Q: What is the target, and where does the binder sit on it?

A: It is a YdhG-like domain-containing protein from Chitinophagaceae. The binder, a nanobody, is modelled against a patch made mostly of helices and neighbouring loops.

Q: The target sequence is: MALSKHIHNPESVTAFIQNLAPEFALLITAVRQTILNADPRIGEHIKWNAPSFFYIGALPAFDAKTYQRDLLVIHTQKDIALLIFPTGDRIPDSRGILEGNYTDGRRMITIHNMQELQEKAKDLQALIQLWIQEITAKL

The starting nanobody is: QVQLVESGGGLVQAGGSLRLSCAASGFTISTVNQYWYRQAPGKEREWVAAIGPINGKTEYADSVKGRFTISRDNAKNTVYLQMNSLKPEDTAVYYCYVYYFDEYWGQGTQVTVSA

Here is the predicted structure of the unmutated complex.
Amino acid sequence: MALSKHIHNPESVTAFIQNLAPEFALLITAVRQTILNADPRIGEHIKWNAPSFFYIGALPAFDAKTYQRDLLVIHTQKDIALLIFPTGDRIPDSRGILEGNYTDGRRMITIHNMQELQEKAKDLQALIQLWIQEITAKL
Amino acid sequence: QVQLVESGGGLVQAGGSLRLSCAASGFTISTVNQYWYRQAPGKEREWVAAIGPINGKTEYADSVKGRFTISRDNAKNTVYLQMNSLKPEDTAVYYCYVYYFDEYWGQGTQVTVSA
């Protein structure tokens, strides 16, 4: 039984962003920076055909359908940064920034522009840090 | 412009120690994550250690925990990797890496650990 892990591939995320419209690419680049800076244990690659972020450390083997390692994916449709957290329901959200109430556990944060990113950045980073605490509590 | 310059590599016997340095310019190291990676001949580049801007959080690959320590000196804008109890399998080119609105890799410094 192999340890569950994803391969950190920043070059693939950079290539994805380079194909976006220039103004939108600036927003996605800033969102990317904000996510990575939340904790050095956050890695990045392409999953679901989009920039995706995950925990790089060791975790026990788990069913891939539970998405235990996956933090979020950035959907880029309509030139909006839609951050989708596959297991967002596991994160204590005392500041109320997570959107949606889907029964499969997914939650979202919508970021339309740089001003909105600036307003949400600290709460986003705190949420990411709480997510890491949740997934590493058993270690 | 952002630059990363590694130094401190060399030849060392098993059980020995080396300290690697990564001198950074063009950004302030306390504002972003810094990483050490390594690449052994014929192998893919692998993550070794990281230090973050928030709370100075450090993390290590399992293969180096307890032996390697990442640290930084903000006054010198420099990140270090202290490598103790070195083993032949630690032989690799060591790279520092940062994401600061783009990817930046240093040129690498060779570490060779002889039996």

How do they meet?

A: With each chain numbered sequentially, not by an antibody scheme, the binder's CDR3 lies against target P10, E11, T14 and the helix running through T29 to L36. CDR1 and CDR2 meet the target between L36 and R41, and the framework reaches target H8 and I56. All structures and binding changes here are computed, not measured.

Q: Does the Y99R, F101V variant gain or lose affinity against its parent, the starting design?

A: It loses a great deal of predicted affinity. Binder Y99 hydrogen-bonds to target R32 and rests against R32, Q33 and L36, while binder F101 covers target T29 and Q33. The variant cannot be placed reliably. Losing both rings and bringing a positive charge near R32 are plausible causes.

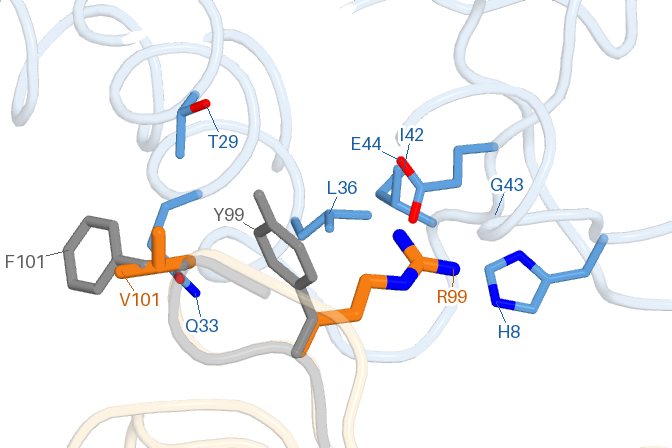
Y99R and F101V laid onto the parent's pose near target T29, Q33 and L36, with old side chains gray, new ones orange and target residues blue. Each close-up shows one of several predicted models, with close polar atoms joined by dashes; the discussion ignores those that don't recur across predictions.

Q: Up, down or flat: how do N33R, Y97F, F101V and E103D affect binding?

A: Far down, in the prediction. In the parent, N33 hydrogen-bonds to the target's L36 backbone, Y97 meets target P10, F101 lies on the helix, and E103 hydrogen-bonds to target T14 and the E11 backbone. No dependable pose emerges, and the blame cannot be divided.

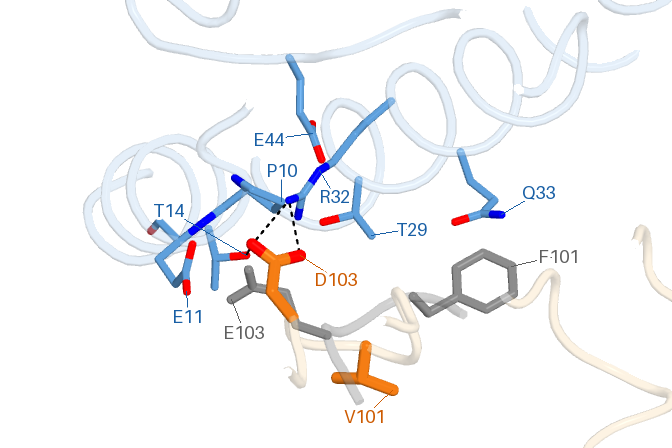
E103D and F101V with target P10, E11, T14, T29 and Q33.

Q: With T58A, would the binder hold the target more firmly?

A: No, it is predicted to hold much less firmly. Binder T58, in CDR2, has no stable target contact, and the variant's placement is uncertain, so contacts do not explain this.

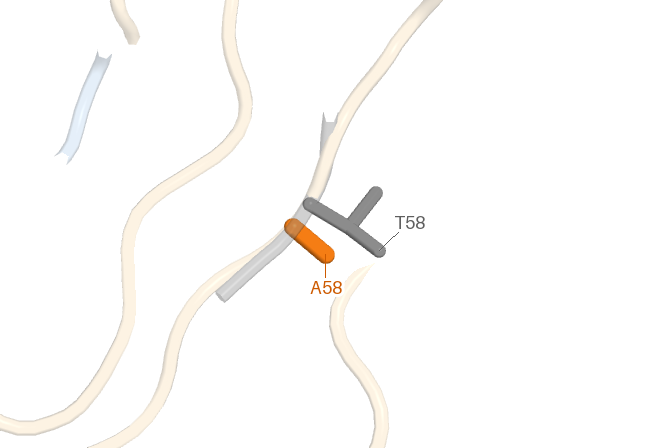
T58A, with no target residue near enough to draw.

Q: Do P53V and Y99V strengthen the hold?

A: No, predicted binding gets weaker. The parent's P53 leans on target N37, and its Y99 spans target R32, Q33 and L36. The new contacts are uncertain. Valine may be too short to replace that ring, though neither substitution is isolated.

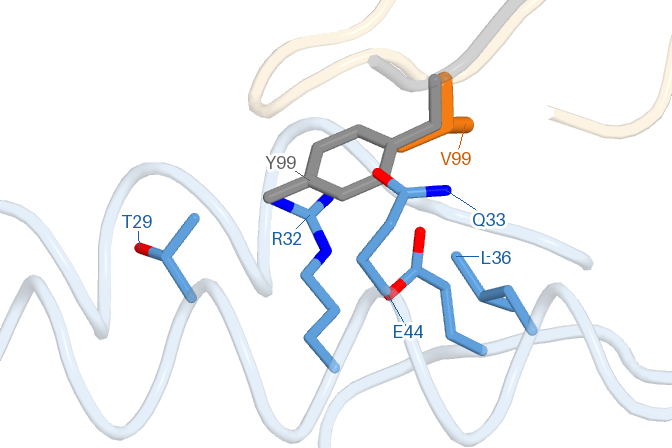
Y99V with target T29, R32, Q33 and L36.

Q: After Y35F, does binding go down?

A: Yes, predicted binding falls steeply. Binder Y35, in CDR1, only grazes target P40 and I42. Phenylalanine removes just a hydroxyl, yet leaves no trustworthy pose. Such light contacts do not account for the loss.

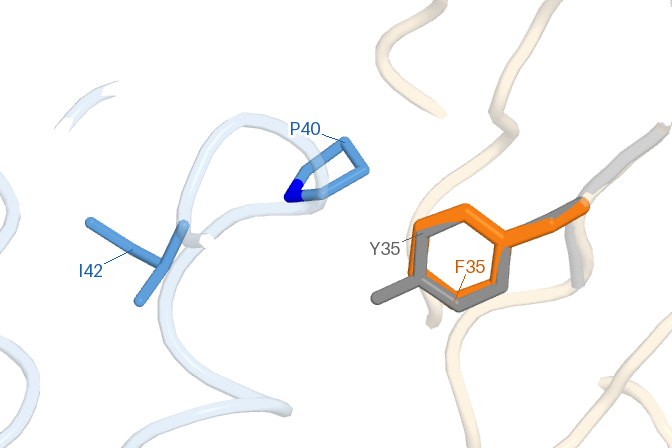
Y35F laid onto the parent's pose beside target P40 and I42.

Q: Does pairing T31Q with Y35F gain or lose affinity?

A: It loses heavily in the model, with no reliable pose. Binder T31 hydrogen-bonds to target N37 through its backbone, which glutamine could in principle also do. Y35F is already costly alone, so this says little about T31Q.

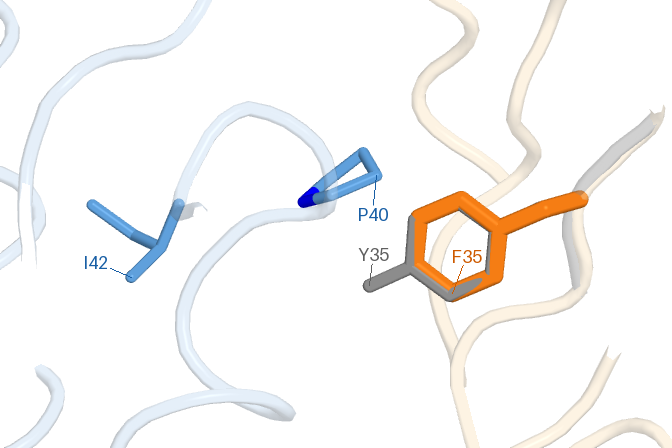
Y35F from the T31Q, Y35F variant, laid onto the parent's pose beside target P40 and I42.

Q: Is binding up, down or flat with Y99F?

A: Up, by prediction, and this variant becomes the parent. Binder F99 gives up the hydrogen bond to target R32 but keeps the packing against R32, Q33 and L36 and its backbone bond to Q33, and adds target T29. Elsewhere, binder Y37 stops packing against target H8. This stretch of helix seems to value the ring more than the hydroxyl.

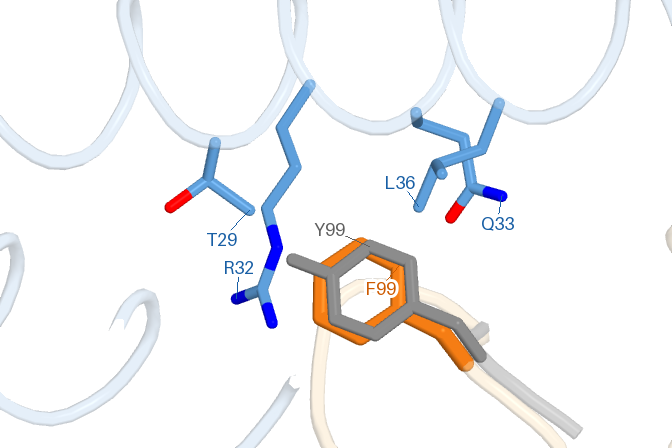
Y99F with target T29, R32, Q33 and L36.

Q: Would P53V, G56D, K57R and D102N together give a firmer hold?

A: Yes, the modelled hold is firmer, and all four pass into the new parent. In CDR2, V53 settles against target N37, which proline only brushes in the Y99F parent. Binder R57 keeps lysine's salt bridge to target D39 and moves its packing from P40 to R41, despite their like charges. Binder D56 makes no lasting contact, and N102 just reaches target T14.

Binder Y35 and A50 also close on target P40, and binder Y37 regains target H8, while some contacts go, including binder F99's with target T29. A snugger CDR2 may explain the gain, but no single substitution can claim it.

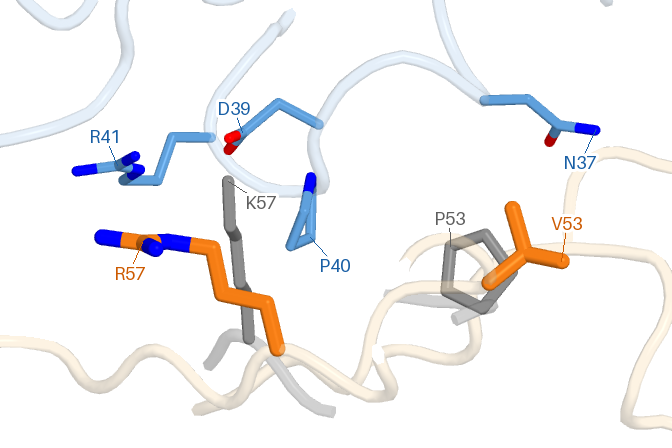
K57R and P53V with target N37, D39, P40 and R41.

Q: Does binding drop after Y35L and Y97H?

A: No, it is predicted to rise, making this the parent. Binder 97 trades packing against target P10 for a hydrogen bond to H8, a role suited to histidine's ring nitrogens. The smaller binder L35 only skims target P40 and I56. In the framework, W47 gains target R41, and W105 gains target H8 and P10, though binder E103 loses its packing against target T14. The smaller pair may let the framework sit closer. Given Y35F, it is unclear whether leucine helps or is merely tolerated alongside H97.

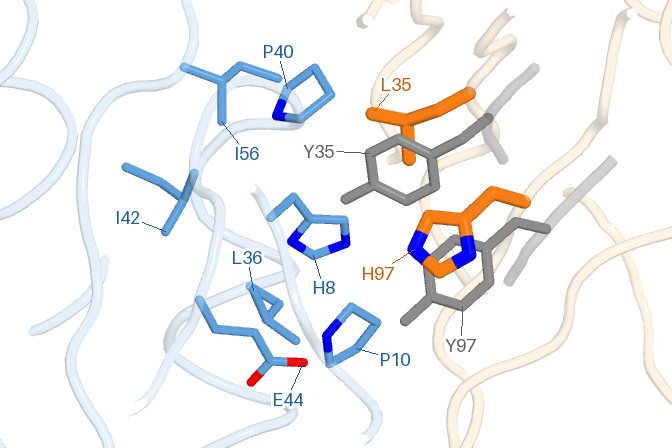
Y97H and Y35L with target H8, P10, P40 and I56.

Q: Is affinity gained or lost with F101P and E103Q?

A: Much of the computed affinity is lost. Proline has no backbone NH, and binder 101 loses its backbone bond to target Q33 along with its T29 contact. Neutral binder Q103 escapes the like charge of target E11 but forfeits the R32 salt bridge and T14 hydrogen bond. The pose shifts, breaking the bond between binder H97 and target H8. Either substitution could be responsible.

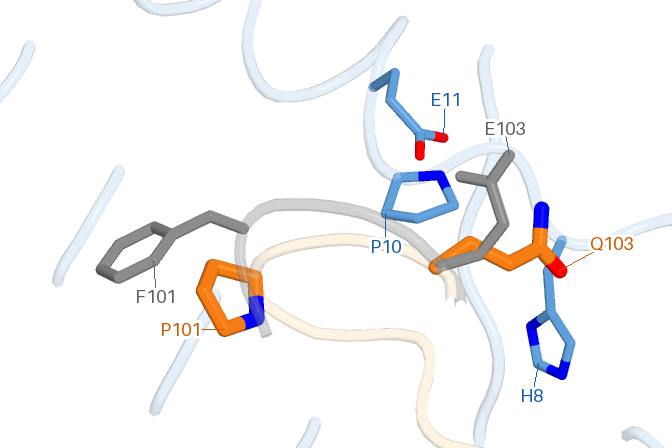
E103Q and F101P with target H8, P10 and E11, the parent laid onto the new pose.

Q: Up, down or flat for I51L, R57L, F99M and F101D?

A: Sharply down in the model, with no settled pose. In the parent, I51 barely reaches target P40, R57 sits near target R41, and the two phenylalanines cover the target helix. Exchanging those rings for a flexible chain and a charge probably costs packing, although the CDR2 substitutions may contribute.

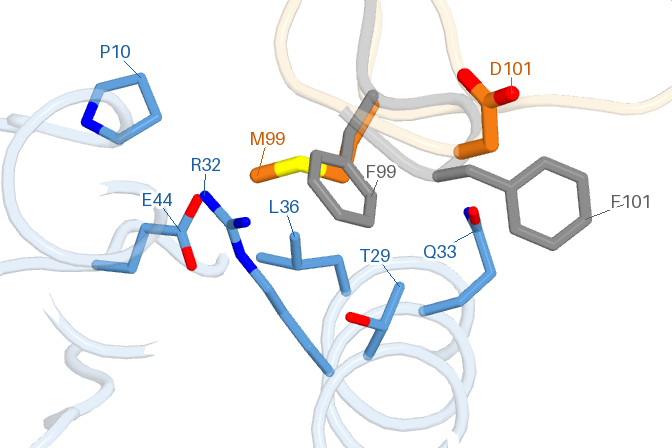
F99M and F101D laid onto the parent's pose near target T29, R32, Q33 and L36.

Q: Would the binder grip more firmly with I54Y, R57D, F99T and F101T?

A: No, the expected grip is far looser. Binder 54 leaves target A38 for N37 and Q125, hydrogen-bonding to the latter, while binder D57 grazes target P40. Both threonines keep their backbone bonds to target Q33, but of the rings' packing only the L36 contact remains. Those hydrogen bonds appear insufficient to offset the losses.

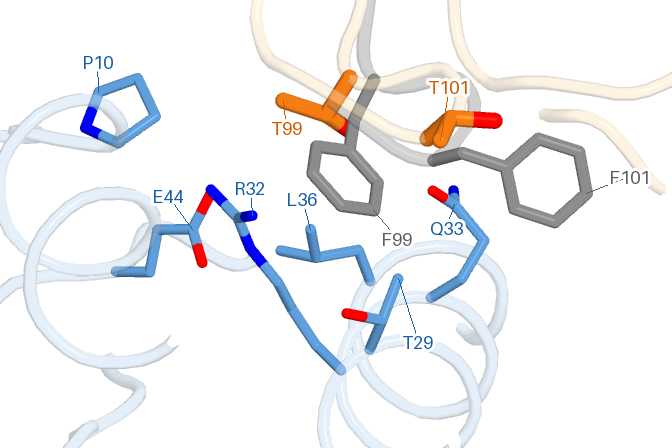
F99T and F101T with target T29, R32, Q33 and L36.

Q: Does I54Y alone strengthen binding?

A: No, predicted binding gets much weaker. Binder I54 fits against target A38, whereas tyrosine lies against target Q33 in a shifted pose, and binder V53 loses target N37. The ring may be too bulky for the spot beside A38, which it also leaves in the previous variant.

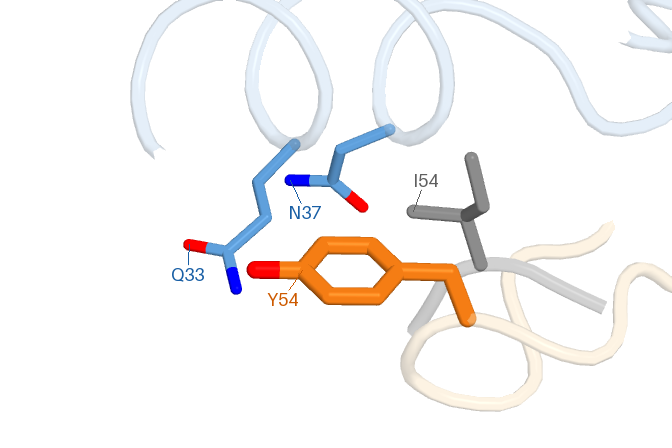
I54Y with target Q33 and N37, the parent laid onto the new pose.

Q: After F99L, does binding go down?

A: Yes, a long way in the prediction. Binder L99 still touches target R32, Q33 and L36 and keeps the backbone bond to Q33, so its partners alone do not explain the fall. A flat ring may fit this surface better than a branched chain.

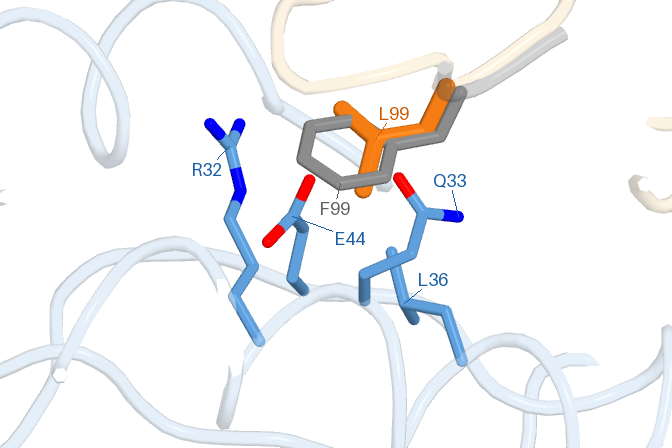
F99L with target R32, Q33 and L36.

Q: Does the F99M, F101P variant gain or lose affinity?

A: It suffers a large predicted loss and cannot be positioned with confidence. Both binder rings covering target T29, R32, Q33 and L36 are gone, and proline may also distort the CDR3 backbone that bonds to Q33.

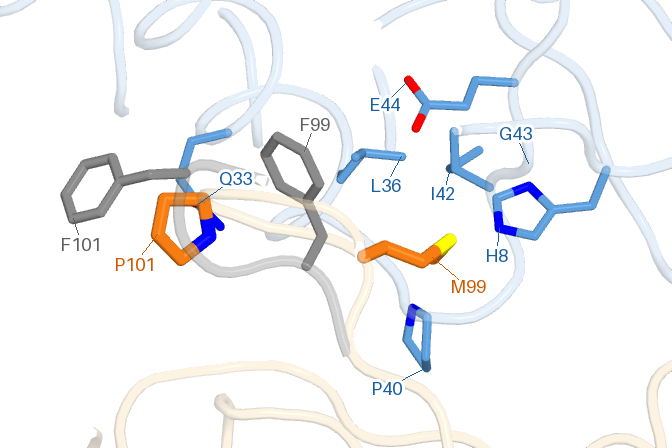
F99M and F101P laid onto the parent's pose near target Q33, L36 and P40.

Q: Which design is best overall?

A: The one carrying Y35L, P53V, G56D, K57R, Y97H, Y99F and D102N. It is predicted to bind far better than the start, with a confidently modelled interface.

Its sequence is: QVQLVESGGGLVQAGGSLRLSCAASGFTISTVNQLWYRQAPGKEREWVAAIGVINDRTEYADSVKGRFTISRDNAKNTVYLQMNSLKPEDTAVYYCHVFYFNEYWGQGTQVTVSA

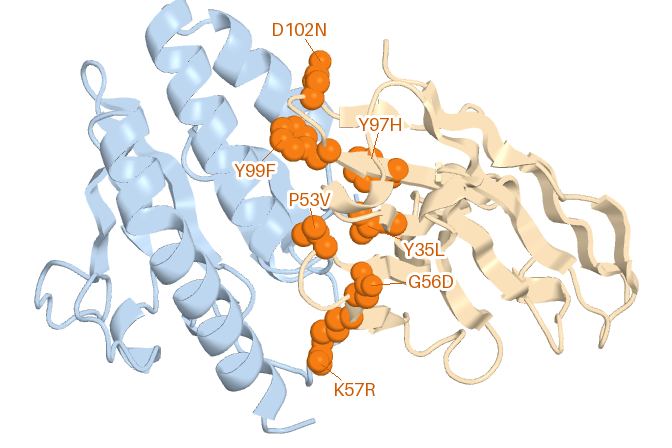
The final complex, with the target pale blue, the binder pale orange and substituted side chains as orange spheres.

Q: What does this target want from a binder?

A: The predictions favor an aromatic ring at binder 99, preferably phenylalanine, against target R32, Q33 and L36. They also favor keeping binder F101 on target T29, and an acidic E103 reaching target T14 and R32, though neither is changed alone. The backbones of binder 99 and 101 both bond to target Q33.

In CDR2, they favor branched hydrophobic residues, V53 and I54, against target N37 and A38, while binder E59 pairs with target R41 and binder N33 bonds to the target's L36 backbone. Binder H97, favored together with L35, bonds to target H8, and framework aromatics Y37, W47 and W105 extend the packing.

They disfavor leucine at binder 99, tyrosine at 54, and combinations that strip the rings from 99 or 101. T58A and Y35F also fare badly in the starting design, so a position with little target contact is not necessarily free to change.